Nanobody substitutions against a Rhodocyclales response regulator

A methionine on a helix lay in the middle of the site on this target, a response regulator from Rhodocyclales. The binder was a 124-residue nanobody, numbered sequentially along its chain rather than by an antibody scheme. All structures and effects on binding below came from computational prediction, not from laboratory testing.

Target sequence: MPSPATILLVDDSRASRMLCASVMRSQRPDLNLLEAGNGEAALEILSTARPDLAVLDMNMPGISGLELAEKIRVSHPDITLALLTANVQEAIQRRAAGLGVRFFRKPIGEAVISDILQLLD

Starting binder: QVQLVESGGGLVQPGGSLRLSCAASGFTSSNVIEAWFRQAPGKEREGVSWLVNALNLPTYVDSVKDRFTISRHNANNTVYLQMNMLKPEDTAIYYCAAFVFEAYGGSNGDEEYWGQGTQVTVSS

Predicted starting complex, target first:
């Protein structure tokens, strides 16, 4: 049997990460989930782990979700990246597209999570 | 005002069971996650199980999956954690928590509430 997919969730909101995890596991019960509350913690996880997908919030203390995406694109170009954010500014969407990062809008719910999880397929 | 009151901790032998209760009151929003966290000696507090109230959607960390069951009894606003097949590594202070969140995301308006904790000791 293939190994379960691994997803890295990066968001400074504990509630947002818990909600994402709940909805993701309800749709794919065998996912491996890794969590980080900021970009520095995310990069530390990436030094020893190789997720199939990283889901990044935009507005975080320290480096932003897009700055984190830029760093991941350099160090781990094969990881699929998704931005999941309440911040829908067109400039952010254009920067995400330029980095090959798929853009998704909060609120976190079944439909948006289903779309994100399809990136693993 | 949100209040969380835990009960049900105690000393139990390996393989035994305990049921933790968390009476919760004062929520003004249905966007609430009710959770159990635990803190073992010398370790950081970690999530164990949580329930997304609006979806009635339970989640478990892998180390307790298939042994623990979270449930909510709406008539008395109480969340339960049924803990079966307890192991010494489950020894910890267990905290009830509630997280109120905004539907449109972001950390603005997020609120965290914590109970005082109840000790669970699994020892022969």
């Amino acid at each position: 049997m293939p190994s379960p997919a691994t997803i890295l969730l990066v968001d400074d909101s504990r509630a947002s990460r818990m909600l994402c995890a709940s909805v993701m596991r309800s749709q794919r019960p065998d996912l491996n989930l890794l969590e980080a509350g900021n970009g520095e913690a995310a990069l530390e996880i990436l030094s020893t782990a190789r997720p199939d997908l990283a889901v990044l919030d935009m507005n975080m203390p320290g480096i932003s979700g897009l700055e984190l995406a830029e760093k991941i694109r350099v160090s781990h170009p094969d990881i699929t990246l998704a931005l999941l954010t309440a911040n829908v500014q067109e400039a952010i969407q254009r920067r995400a597209a330029g980095l090959g990062v798929r853009f998704f809008r909060k609120p976190i719910g079944e439909a948006v999570i289903s779309d994100i999880l399809q990136l693993l397929d | 005002q949100v209040q969380l009151v835990e009960s049900g901790g105690g000393l139990v032998q390996p393989g035994g069971s305990l049921r933790l209760s968390c009476a919760a009151s004062g929520f003004t929003s249905s966007n609430v996650i009710e959770a159990w966290f635990r803190q073992a000696p010398g370790k950081e507090r970690e999530g164990v199980s949580w329930l997304v109230n609006a979806l009635n959607l339970p989640t478990y960390v892998d180390s307790v999956k298939d042994r623990f069951t979270i449930s909510r009894h709406n008539a008395n606003n109480t969340v339960y954690l049924q803990m079966n097949m307890l192991k010494p590594e489950d020894t910890a202070i267990y905290y009830c928590a509630a997280f109120v969140f905004e539907a449109y995301g972001g950390s603005n308006g997020d609120e965290e509430y914590w109970g005082q904790g109840t000790q669970v000791t699994v020892s022969s």

The target's methionine, M18, shared its helix with R14, A15, L19, S22, V23, R25 and S26. Nearby loops supplied D12, S13, A86, K106 and P107. Each variant was compared with the parent sequence, meaning the best design up to that point. All substitutions were in the binder.

Variant 1. N53L+Y104T. N53 in CDR2 had no lasting contact with the target, and Y104 in CDR3 rested against target P107. Predicted affinity rose, and this became the parent sequence. L53 also stayed clear of the target, while T104 only grazed its A86, K106 and P107. An aromatic ring at 104 thus seemed dispensable, though the contacts did not explain the gain.

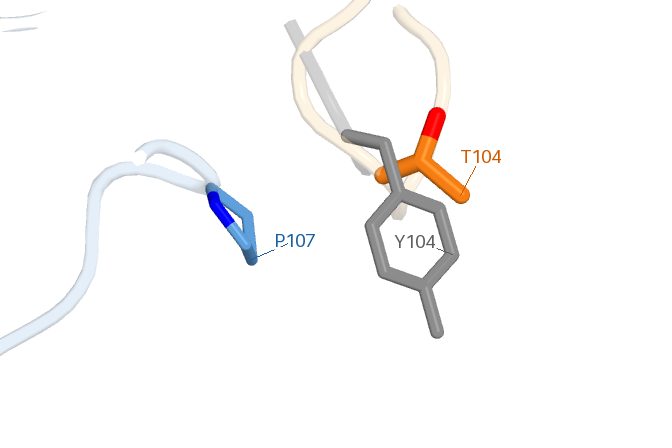
Y104T beside target P107, with the old side chain in gray, the new one in orange and target residues in blue. Dashes in these pictures mark polar contacts in a single prediction; a bond that most other predictions lack is treated as absent in the text.

Variant 2. L57F+G105D. L57 in CDR2 lay across target S22, V23 and S26, and G105 in CDR3 brushed target A86, K106 and P107. The computed effect on binding was strongly unfavorable. F57 met R25 and S26 but left S22 and V23, and D105 only skimmed A86. The ring may have fitted the helix less well than leucine, or aspartate may have restricted a loop that relied on glycine's flexibility.

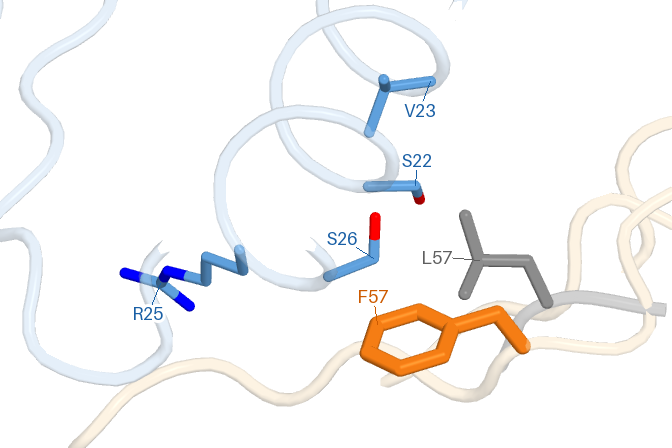
L57F with target S22, V23, R25 and S26.

Variant 3. F99M+G106S. In CDR3, F99 leaned on target R14 and M18, and G106 lightly touched target A86. Placed in the parent sequence, the pair shifted predicted binding favorably and was carried forward. M99 kept the ring's partners and also reached A15, while S106 remained marginal. Flexible methionine may have followed the helix surface more closely, although its effect could not be separated from the serine's.

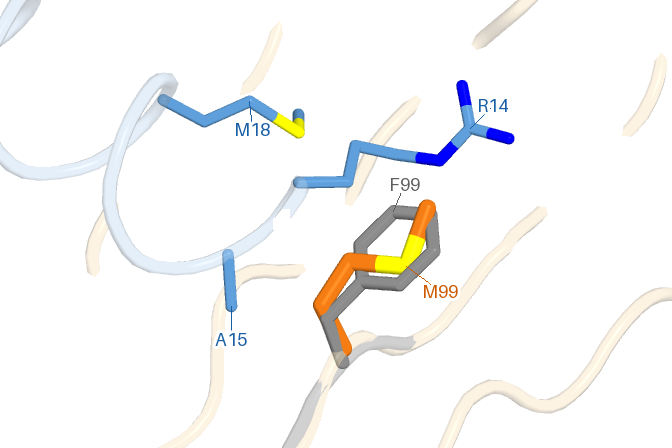
F99M with target R14, A15 and M18.

Variant 4. L57I+E112R. L57 covered target S22, V23 and S26, and E112 in CDR3 formed a salt bridge with target R14. With both applied, the association was expected to weaken sharply. No reliable binding pose emerged, so new contacts could not be assigned. Replacing the salt bridge with two positive charges was a plausible cause, but isoleucine may have contributed.

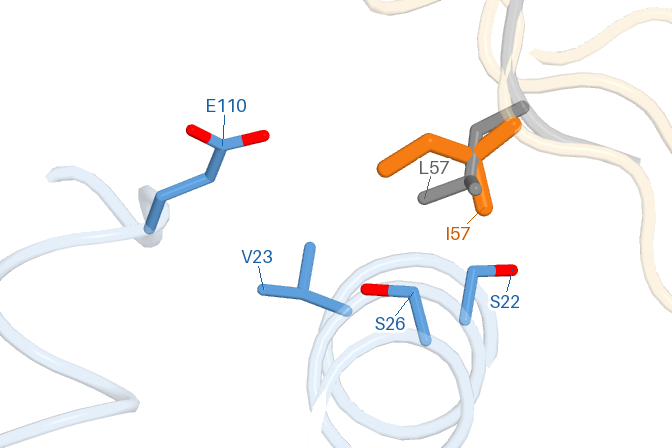
L57I with target S22, V23, S26 and E110.

Variant 5. F101W+S107N. In CDR3, F101 sat against target L19, and S107 grazed target S13. In the model, binding was heavily disfavored relative to the parent sequence. W101 still met L19, while N107 had no persistent partner. The larger indole may have been hard to accommodate, but the small change in contacts left the size of the loss unexplained.

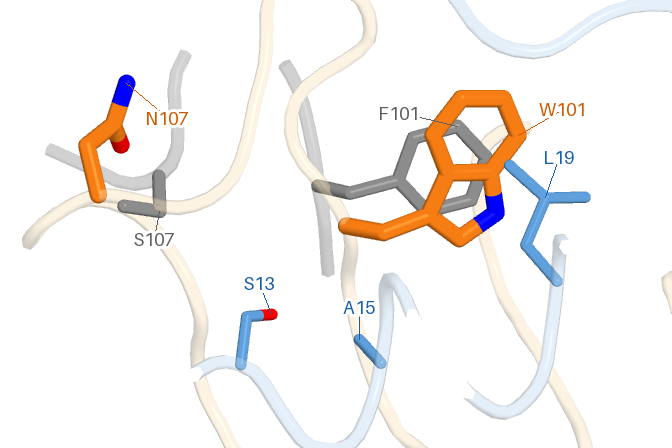
F101W+S107N with target S13, A15 and L19.

Variant 6. L57S+S107R. L57 spanned target S22, V23 and S26, and S107 lay at the edge of target S13. Predicted affinity fell steeply. S57 lost hold of the helix, and R107 pressed against S13 with its positive charge close to target K106. Lost nonpolar packing and charge repulsion could both have played a part.

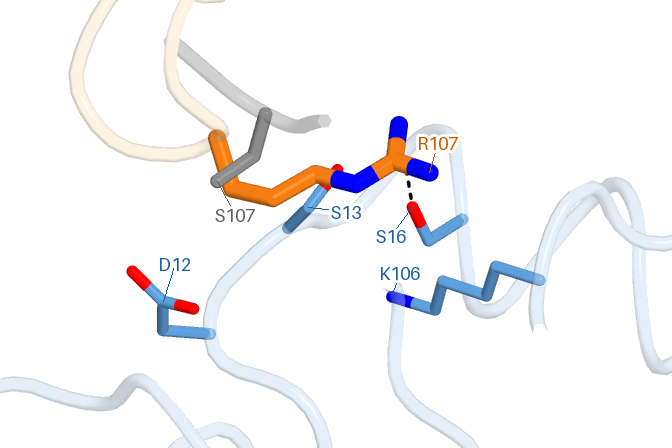
S107R with target D12, S13, S16 and K106.

Variant 7. L57K+G105A. L57 rested on target S22, V23 and S26, and G105 skimmed target A86, K106 and P107. The modelled effect on binding was very unfavorable. The binder shifted on the target, K57 only brushed target S26 and E110, and A105 made no lasting contact. Charged lysine was probably a poor replacement for leucine over V23, though losing the glycine may also have mattered.

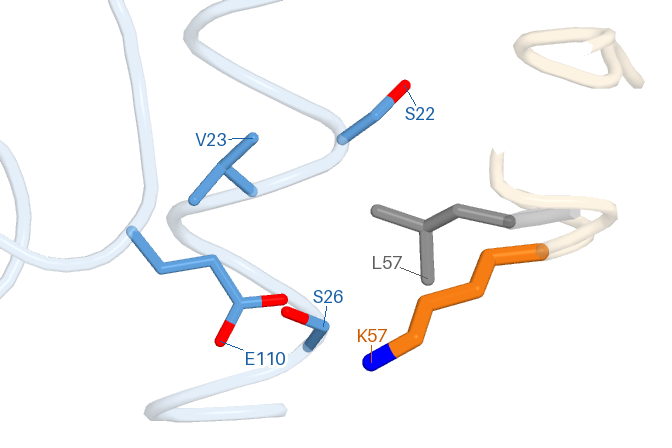
L57K with target S22, V23, S26 and E110.

Variant 8. E34F+F101Y. E34 in CDR1 had no regular target contact, and F101 lay against target L19. The substitutions moved predicted binding in a favorable direction, and this became the parent sequence. F34 likewise stayed off the target, and Y101 kept the contact with L19. No new contact accounted for the gain, which might have come from a change in the binder's own packing.

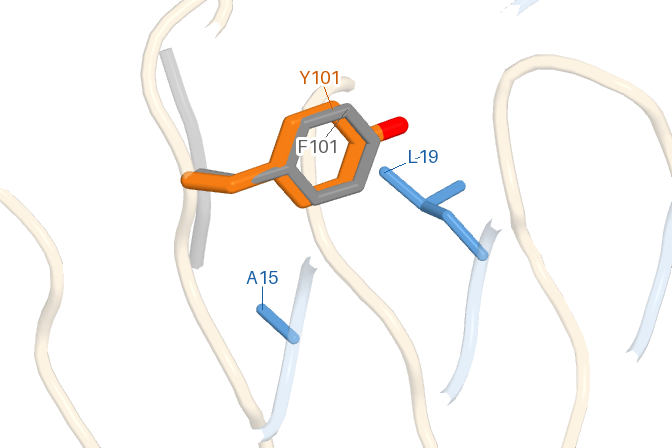
F101Y with target A15 and L19.

Variant 9. I33R+G105E. I33 in CDR1 nestled against target A15, M18 and L19, while G105 lightly touched target A86, K106 and P107. Binding was expected to weaken greatly. The model settled on no dependable pose. Arginine at 33 would have put a charge against the site's nonpolar center, a likely penalty, though the glutamate's share remained unknown.

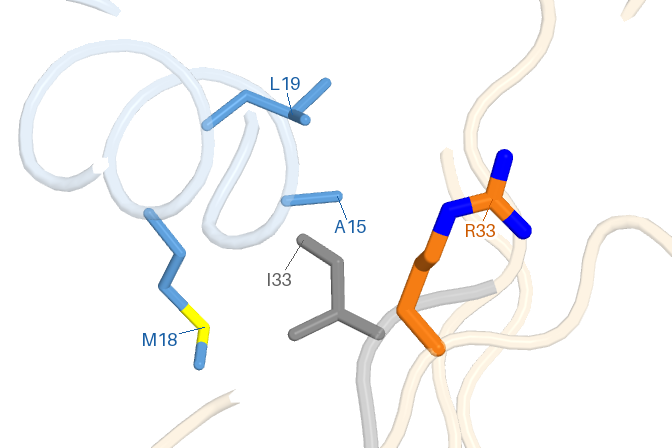
I33R laid onto the parent sequence's pose, with target A15, M18 and L19.

Variant 10. A35M+W50S. A35 in CDR1 just reached target M18. W50 in CDR2 lay against that methionine and hydrogen-bonded to its backbone and to target S22. The predicted association was strongly disfavored. M35 packed against M18, but S50 only grazed S22. Binder I33 lost A15, F37 lost M18, and T59 lost its hydrogen bond to S22, while Y101 gained A15 and S107 bonded to target D12. Those gains apparently could not replace tryptophan's combination of a broad surface and hydrogen bonding.

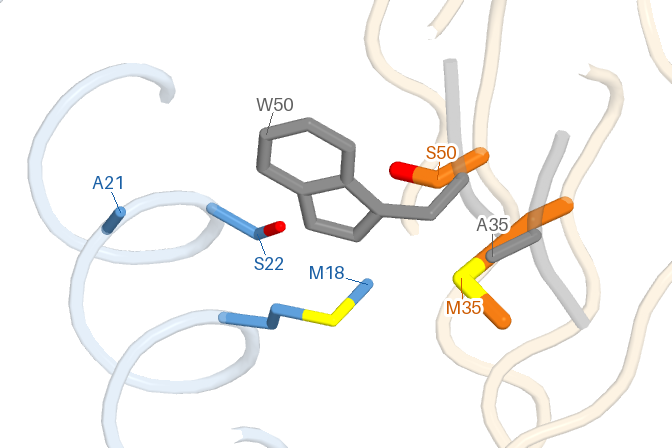
A35M+W50S with target M18, A21 and S22.

Variant 11. L57V+T104Y. L57 contacted target S22, V23 and S26, and T104 brushed target A86, K106 and P107. Computed affinity fell. V57 retained only S22, and the restored Y104 returned to P107. Valine was probably too short to cover the same stretch of helix, although the tyrosine also undid part of variant 1.

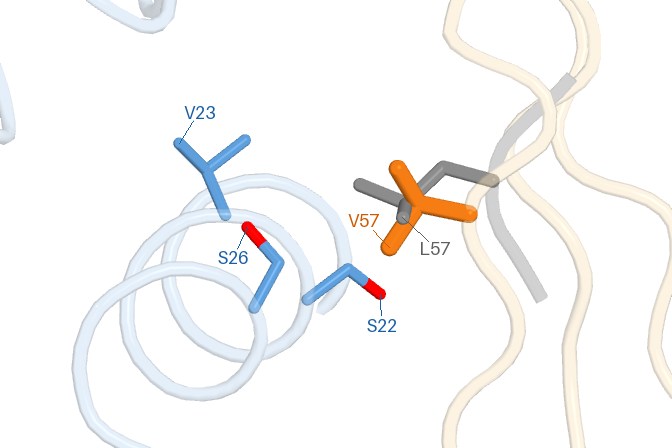
L57V with target S22, V23 and S26.

Variant 12. W50M+D110S. W50 packed against target M18 and hydrogen-bonded to its backbone and to target S22. Binder D110 in CDR3 hydrogen-bonded to target S13. The predicted effect on binding was highly unfavorable. M50 kept the packing without the hydrogen bonds, S110 still bonded to S13, and binder S107 gained a bond to target D12. This suggested that nonpolar contact alone was insufficient at 50, though removing the charge at 110 may also have hurt.

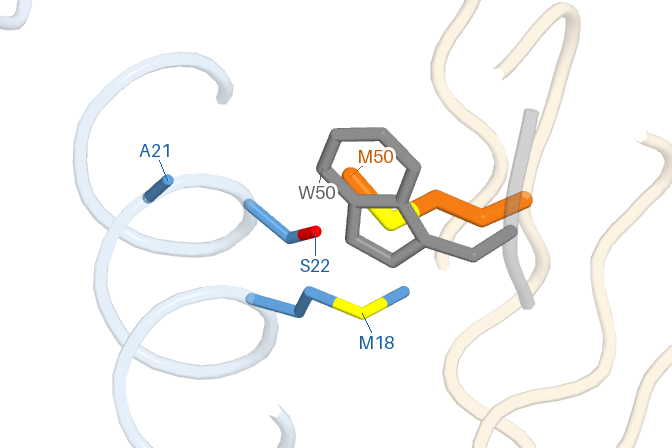
W50M with target M18, A21 and S22.

Variant 13. V52I+D110Y. V52 in CDR2 sat against target L19, and binder D110 bonded to target S13. Together the substitutions shifted modelled binding far in the unfavorable direction. I52 touched L19 and S22, while Y110 traded the hydrogen bond for contact with A15 and L19. Binder Y101 lost L19, and T59 no longer packed against S22. The bulky Y110 may have displaced its neighbor from the helix.

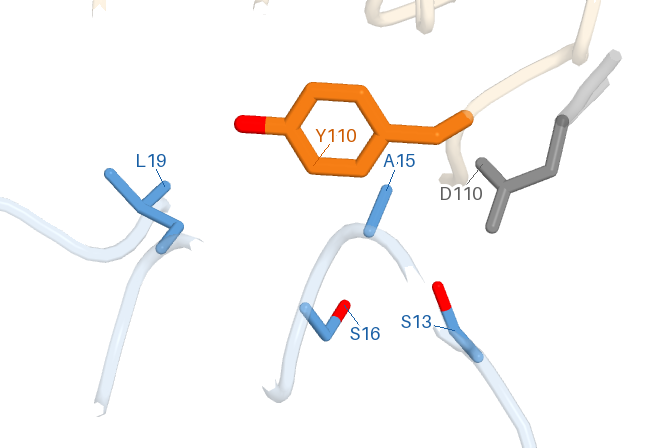
D110Y with target S13, A15, S16 and L19.

Variant 14. A35L+V52A. A35 lay at the fringe of target M18, and V52 rested on target L19. Binding was predicted to weaken considerably. L35 pressed against M18, and A52 scarcely reached L19. Binder I33 and F37 lost M18, and W50 lost its bond to that residue's backbone, though Y101 gained A15 and S107 bonded to target D12. As in variant 10, a larger residue at 35 seemed to crowd others away from M18, while alanine probably left L19 poorly covered.

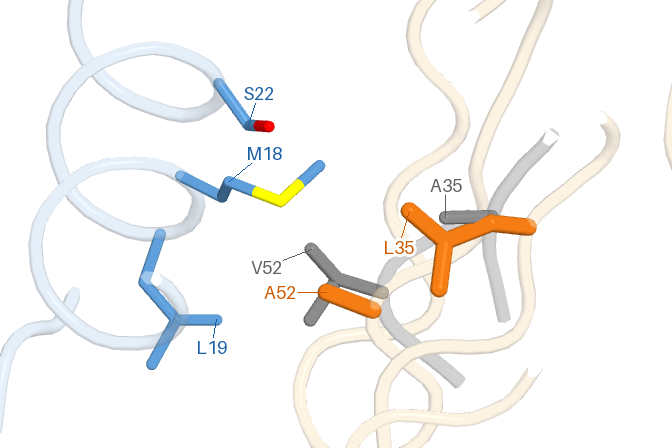
A35L+V52A with target M18, L19 and S22.

Variant 15. V52L+L55I. In CDR2, V52 contacted target L19, and L55 grazed target V23. The predicted association was about on par with the parent sequence, which was retained. L52 met both L19 and S22, while I55 made no lasting contact. Position 52 appeared to tolerate a somewhat larger aliphatic side chain.

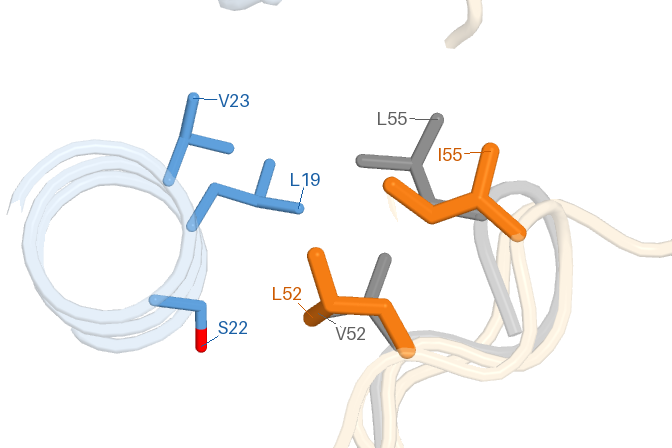
V52L+L55I with target L19, S22 and V23.

The best design overall was variant 8, which carried E34F+N53L+F99M+F101Y+Y104T+G106S. Its predicted binding was far better than the starting binder's, and its interface was modelled with confidence.

Final binder: QVQLVESGGGLVQPGGSLRLSCAASGFTSSNVIFAWFRQAPGKEREGVSWLVLALNLPTYVDSVKDRFTISRHNANNTVYLQMNMLKPEDTAIYYCAAMVYEATGSSNGDEEYWGQGTQVTVSS

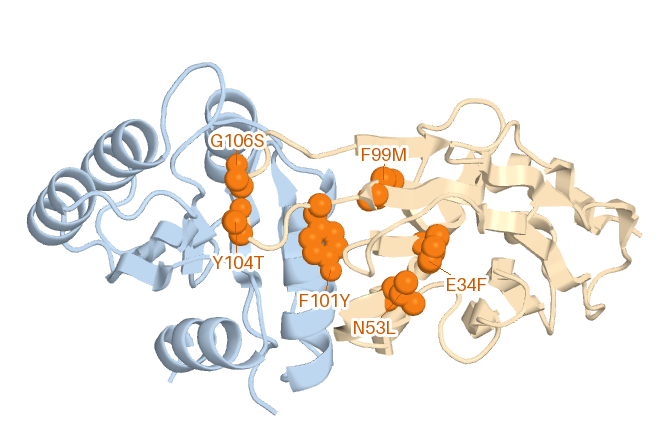
The final complex, with the target in pale blue, the binder in pale orange and side chains that differ from the start as orange spheres.

The predictions favored a nonpolar surface fitted around the target helix, with the caveat that every substitution was tested in a pair. Binder I33, F37, W50 and M99 surrounded target M18, with tryptophan also supplying hydrogen bonds. Target L19 suited valine or leucine at binder position 52 and tyrosine at 101. Leucine at 57 covered target S22, V23 and S26, and every variant replacing it fared worse. Polar contacts framed this core: binder T59 bonded to target S22 and D110 to S13, while the acidic E112 and framework D62 paired with target R14 and R25.

The predictions disfavored variants that placed arginine at binder positions 33, 107 or 112, enlarged A35, replaced W50, G105 or D110, or put tryptophan at 101. The favored variants left the core contacts in place and changed only CDR3 or positions that made no steady contact with the target.